Client: My target is a glutaredoxin from Chloroflexota. What chemical problem does its binding site pose for a nanobody?

Consultant: Greasy and aromatic side chains on strands and a helix lie close to acidic ones, so a binder must cover nonpolar surface without stranding charges away from water. All structures and binding changes here come from computation, not experiment.

Client: The target sequence is: MNARKQRIGAEEAWQMLSQAKEVYVVNGRKIQHWQPDETNKEAILAKAIGRSGNLRAPTIKIGDSYIVGFNEALYEEMM

The starting nanobody is: QVQLVESGGGLVQPGGSLRLSCAASRSIRGVAFVGWYRQAPGKERESVASHLIGVPPTYADSVKGRFTISRDNAKNTVYLQMNSLKPEDTAVYYCTTANFALREESWGQGTQVTVSS

Modelled complex:
Amino acid sequence: MNARKQRIGAEEAWQMLSQAKEVYVVNGRKIQHWQPDETNKEAILAKAIGRSGNLRAPTIKIGDSYIVGFNEALYEEMM
Amino acid sequence: QVQLVESGGGLVQPGGSLRLSCAASRSIRGVAFVGWYRQAPGKERESVASHLIGVPPTYADSVKGRFTISRDNAKNTVYLQMNSLKPEDTAVYYCTTANFALREESWGQGTQVTVSS
Repeated sequence: MNARKQRIGAEEAWQMLSQAKEVYVVNGRKIQHWQPDETNKEAILAKAIGRSGNLRAPTIKIGDSYIVGFNEALYEEMM
Repeated sequence: QVQLVESGGGLVQPGGSLRLSCAASRSIRGVAFVGWYRQAPGKERESVASHLIGVPPTYADSVKGRFTISRDNAKNTVYLQMNSLKPEDTAVYYCTTANFALREESWGQGTQVTVSS
């Protein structure tokens, strides 16, 4: 693990992700998308938190959106 | 960083249409995320439309059904089609792009849209 990367547990991750209007979570070639609120918190965290119990990397904030786990190499042909 | 220049703003009557363009200084083929934001006087900047490659575009509830984001990679341009404009759409509109591989986030300087009789 990169020493400069912060480990962020589920509760801290929710405090971050719930600030966004849109959360995208990438798993392989599948991308799921939510507008975070209390009703979908558990579903979001189930996908955004890795086996270590920490927020998956990379996590990128752009404008009002968070993107968790995006792997640009898997979508290279689309660009 | 890529430089972004918005155009196509102006004064339009309620119910009218405008098409905003966002010209990029370099190829946008490697750009995974494009977006349009707006800021009205005295208000916080808000997301209007966004598009992450691989998923359908997302829109603010206030513009859903009226606005459409698109891009033309061959022209290095991102667009926002705005139909059925309302006075509350009056704002400065900003384009943004993100290239995750290069860790670059770029914003334009904005274009004014005014919807008024």

I number each chain sequentially, without an antibody scheme. The first design is F100M+A101R, in CDR3. Binder F100 rests on target I60, I67 and F70, and A101's backbone hydrogen-bonds to target E72.

Consultant: Computed binding holds about level, so the parent stays. M100 adds target Y75 and R101 forms a salt bridge with E72, but binder A32 and I53 leave F70, perhaps cancelling the gains.

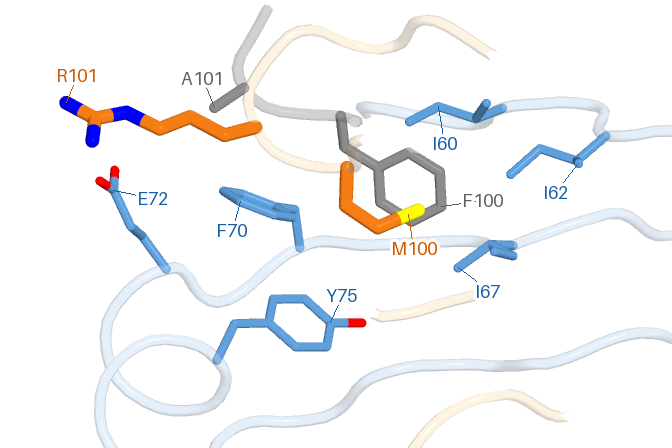
F100M+A101R near target I60, F70 and E72, with old side chains gray, new ones orange and target residues blue. Throughout, dashed lines are the polar contacts of just the one model drawn; only those that persist from model to model count as bonds in the text.

Client: What about F33L+V55Y+T58K? In CDR1, F33 touches target I62. In CDR2, V55 touches target Y24 and I31, while T58 meets E22 and H33 and hydrogen-bonds to Y24.

Consultant: It is predicted to bind worse, with no reliable placement. Tyrosine may crowd position 55, or I62 may need the aromatic ring opposite it.

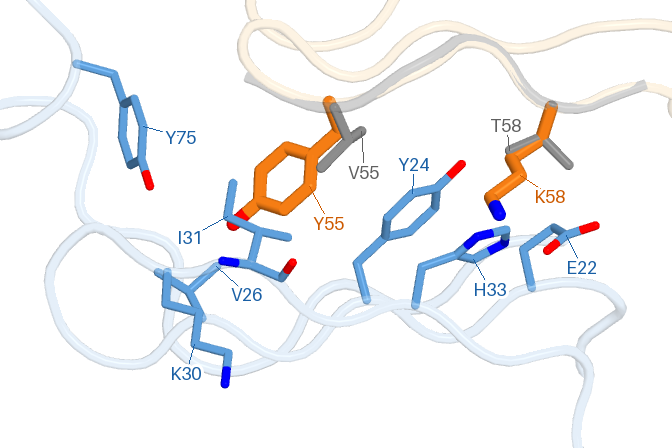
V55Y and T58K, laid onto the parent's pose, near target E22, Y24, I31 and H33.

Client: And G30K+F33S+V55W? Binder G30 only grazes target M79; F33 covers I62, and V55 covers Y24 and I31.

Consultant: Computed binding goes down, and the pose is uncertain. This again shrinks 33 and enlarges 55, so either could be responsible, as could the lysine.

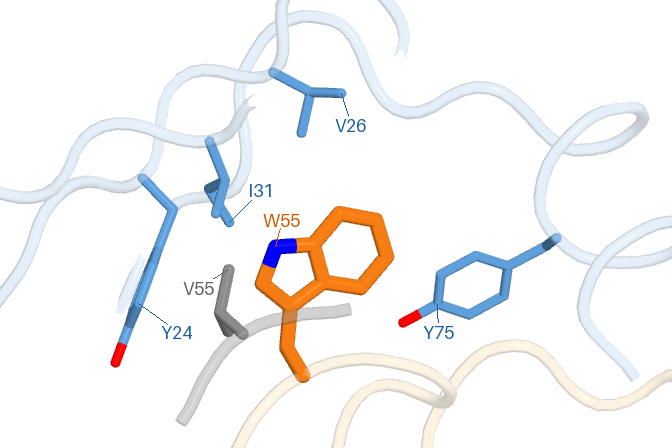
V55W beside target Y24, V26 and I31.

Client: G54L+T58H alters CDR2, where G54 brushes target M78 and T58 meets E22, Y24 and H33.

Consultant: The modelled interface deteriorates, leaving no dependable pose. Glycine may allow a turn that leucine resists, though histidine could also fit poorly.

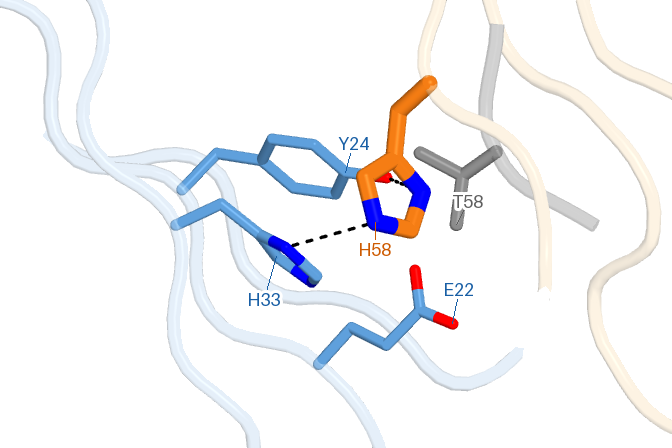
T58H near target E22, Y24 and H33.

Client: How about V55A+T58K+F100M? V55 lies on target Y24 and I31, T58 by E22, Y24 and H33, and F100 on I60, I67 and F70.

Consultant: The modelled interface improves, and this becomes the parent. In a shifted pose, A55 keeps I31, K58 forms a salt bridge with E22, and M100 adds target P58. Charge pairing and reduced bulk plausibly help, but no mutation is isolated.

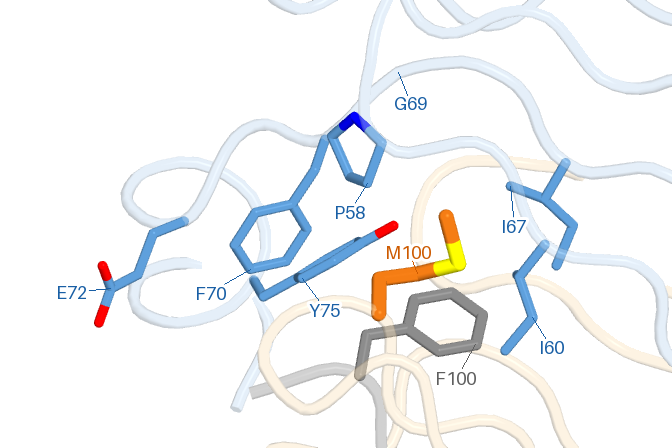
F100M among target P58, I60, I67 and F70.

Client: Then S50A+L52M+N99V? In CDR2, S50 skims target Y24 and L52 sits against Y24, I31 and I67. In CDR3, N99 hardly reaches target I60.

Consultant: Computed binding goes down sharply, without a trustworthy pose. L52 has the most packing to lose, so its branched shape may matter, but the other mutations remain suspects.

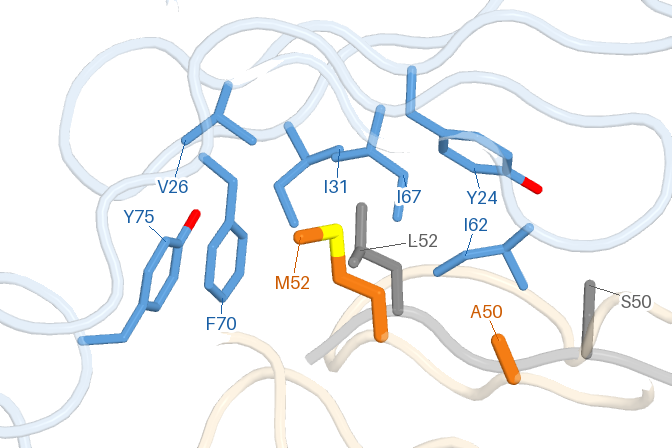
L52M and S50A near target Y24, I31 and I67.

Client: What of I53V+A98L? CDR2's I53 contacts target Y75 and M78, and CDR3's A98 contacts I62.

Consultant: This is predicted to bind better, and both mutations carry forward. V53 adds target F70 and M79, while L98 spans I60 and I62. Binder A32 and L52 also pick up F70. Trimming one side chain and extending another probably matches the hydrophobic surface more closely.

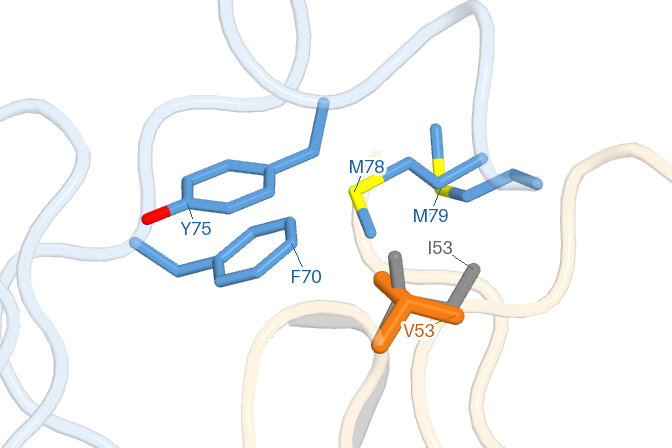
I53V against target F70, Y75, M78 and M79.

Client: I28L+P57K changes a CDR1 and a CDR2 residue, neither in steady contact with the target.

Consultant: Computed binding goes up, giving a new parent. Neither replacement makes lasting contact, although binder A55 now touches target Y24. The loops may settle differently; the contacts explain little.

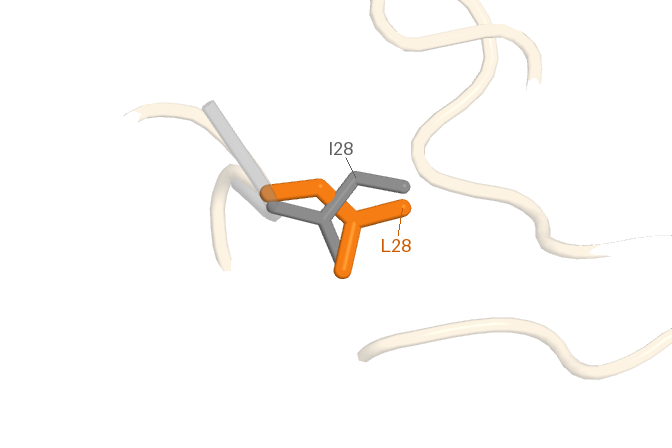
I28L, with no target residue close enough to draw.

Client: And T97M+R103I, in CDR3? T97 grazes target I62, and R103 leans on I60.

Consultant: The design is predicted to bind worse. Both positions keep those contacts, but binder V53 loses target F70 and M100 loses I67. New hydrogen bonds elsewhere apparently don't compensate.

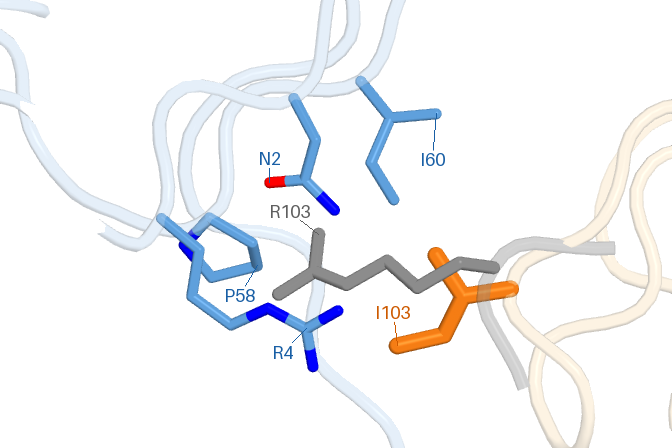
R103I near target P58 and I60.

Client: What happens with F33V+L98Y? F33 covers target I62 and I67, and L98 covers I60 and I62.

Consultant: The modelled interface deteriorates badly, and no convincing pose emerges. Valine may leave a gap over these isoleucines, while tyrosine may be too large. Each design replacing F33 has lost ground, though always with other mutations.

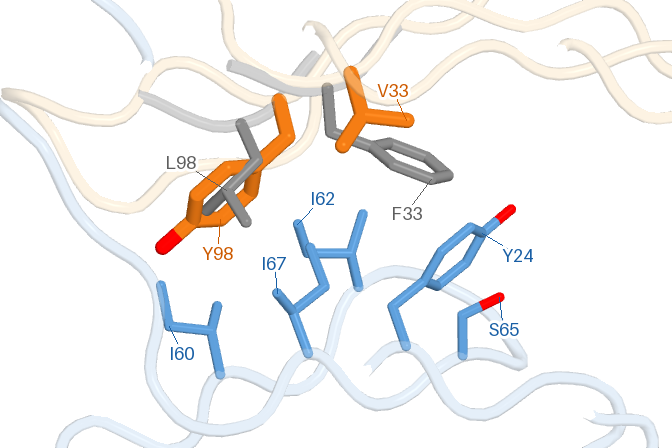
L98Y and F33V around target I60, I62 and I67.

Client: Consider S50T+A55P+T96R. S50 brushes target Y24, A55 touches Y24 and I31, and T96 just reaches I62.

Consultant: It is predicted to bind far worse. T50 still only brushes Y24, P55 has no steady contact, and R96 hydrogen-bonds to target S65. The pose moves, taking binder F33 off I62 and L52 off I67, probably a poor trade for that bond.

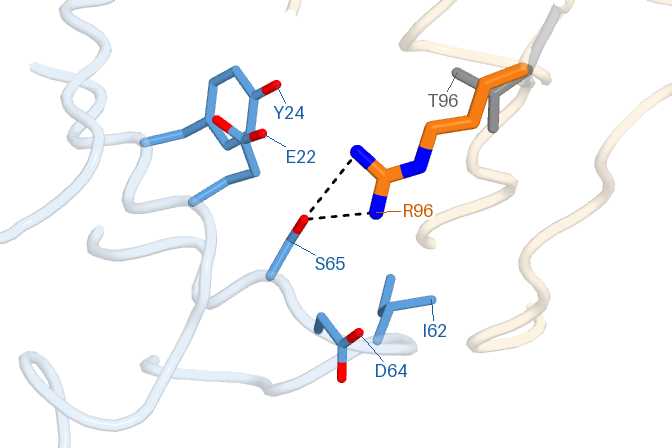
T96R near target I62, D64 and S65, with the old binder laid onto the new pose.

Client: What about T97M+L102G+R103I? T97 skims target I62, L102 has no steady partner, and R103 touches I60.

Consultant: Computed binding goes down steeply, further than with T97M+R103I. The mutated positions keep their roles, but binder L52 and V53 lose target F70, and M100 trades I60 for E72 and Y75. The added glycine may loosen CDR3 in this setting.

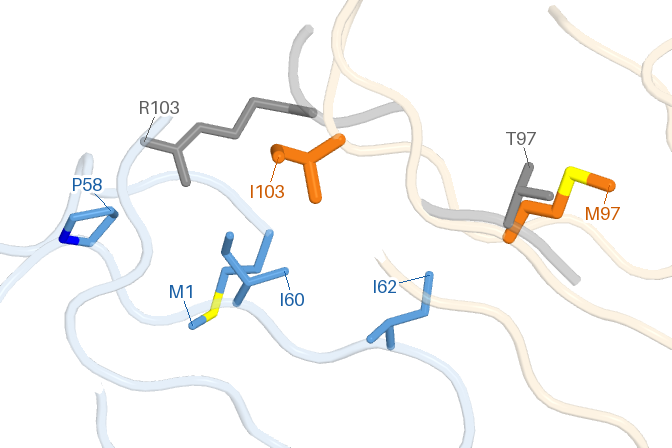
R103I and T97M near target P58, I60 and I62.

Client: And S50I+E105F? S50 lies just within reach of target Y24, and CDR3's E105 rests on I62.

Consultant: The modelled interface deteriorates greatly, with no credible placement. Both mutations replace polar residues with bulkier greasy ones, for which there may be no room.

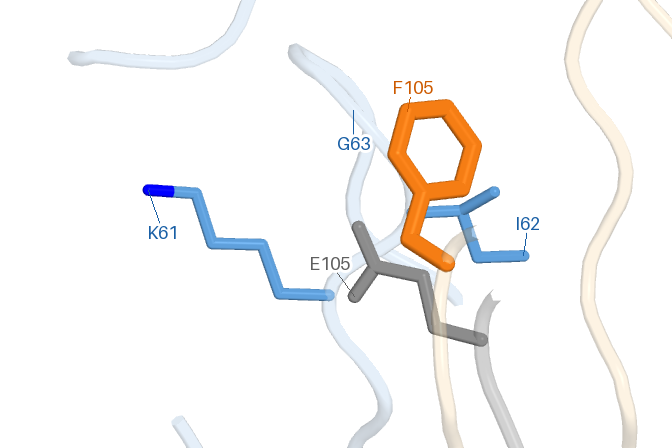
E105F beside target K61, I62 and G63.

Client: How does L102G+R103I fare? L102 makes no lasting contact, and R103 meets target I60.

Consultant: It is predicted to bind much worse, so that drop doesn't require T97M. The pose shifts: G102 grazes target I60, F70 and Y75, I103 loses steady contact, and binder L52 and V53 leave F70. A more flexible loop may be settling differently.

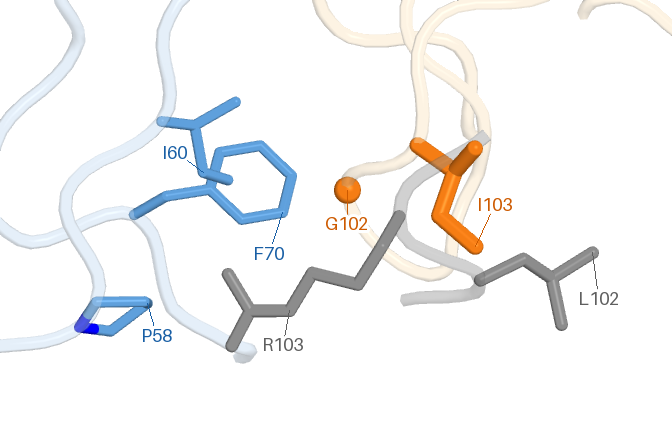
R103I and L102G near target P58, I60 and F70.

Client: And N99R+L102G+R103I? Neither N99 nor L102 steadily touches the target, while R103 contacts I60.

Consultant: Computed binding goes up, and this becomes the parent. R99 and G102 make no steady contact, I103 holds I60, and binder G30's backbone hydrogen-bonds to target Y75. Only N99R separates this from the previous design, so arginine reverses the outcome in this background. It may reshape CDR3, but direct contacts don't explain it.

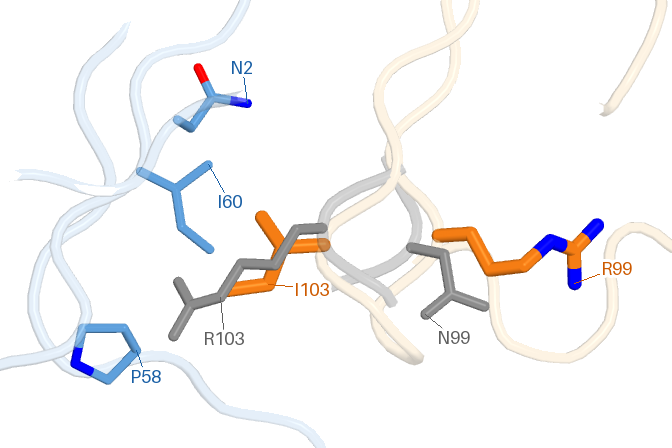
R103I and N99R near target N2, P58 and I60.

Client: What about L52Q+V53T? L52 lies against target Y24, I31, I67 and F70, and V53 against Y75 and M78.

Consultant: The modelled interface deteriorates severely, with no reliable pose, so the parent stays. The sizes are similar, but burying an amide and a hydroxyl on this greasy patch probably sacrifices hydrogen bonds to water.

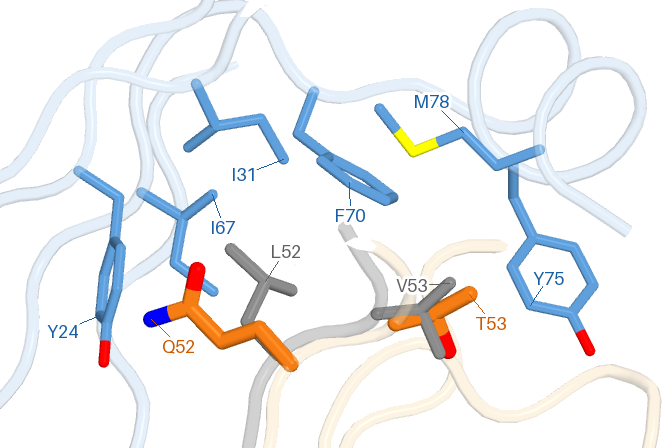
L52Q and V53T, laid onto the parent's pose, near target Y24, I67, F70, Y75 and M78.

Client: Which design is best overall?

Consultant: The one carrying I28L+I53V+V55A+P57K+T58K+A98L+N99R+F100M+L102G+R103I. It is predicted to bind far better than the start, with a confidently modelled interface.

Its sequence is: QVQLVESGGGLVQPGGSLRLSCAASRSLRGVAFVGWYRQAPGKERESVASHLVGAPKKYADSVKGRFTISRDNAKNTVYLQMNSLKPEDTAVYYCTTLRMAGIEESWGQGTQVTVSS

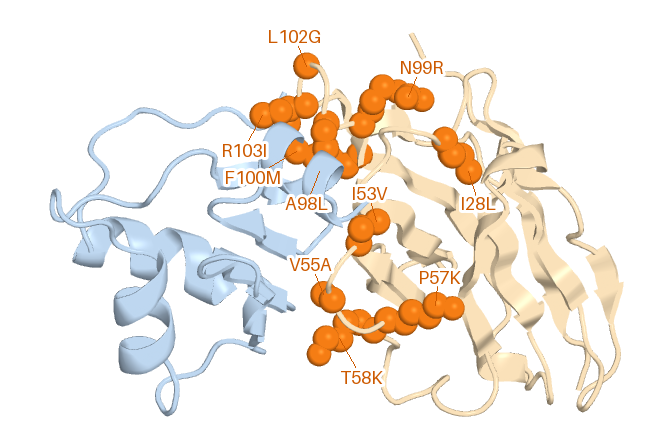
The final complex, with the target pale blue, the binder pale orange and side chains differing from the start as orange spheres.

Client: So what does this target want?

Consultant: The predictions favor closely fitted nonpolar side chains. Binder L52 and V53 cover the target patch of Y24, I31, I67, F70, Y75 and M78. Aromatic F33 and aliphatic L98 meet target I62, L98 and I103 meet I60, and flexible M100 lies on F70 and Y75. Alongside, they favor a small residue at binder 55 and lysine at 58, pairing with target E22. In CDR3, G102 and I103 are favored together only with R99.

Since mutations came in groups, the cautions are tentative: avoid polar residues at binder 52 and 53, smaller ones at 33, aromatics at 55, 98 or 105, and replacing S50. The predictions also disfavor gaining a hydrogen bond at the expense of hydrophobic packing.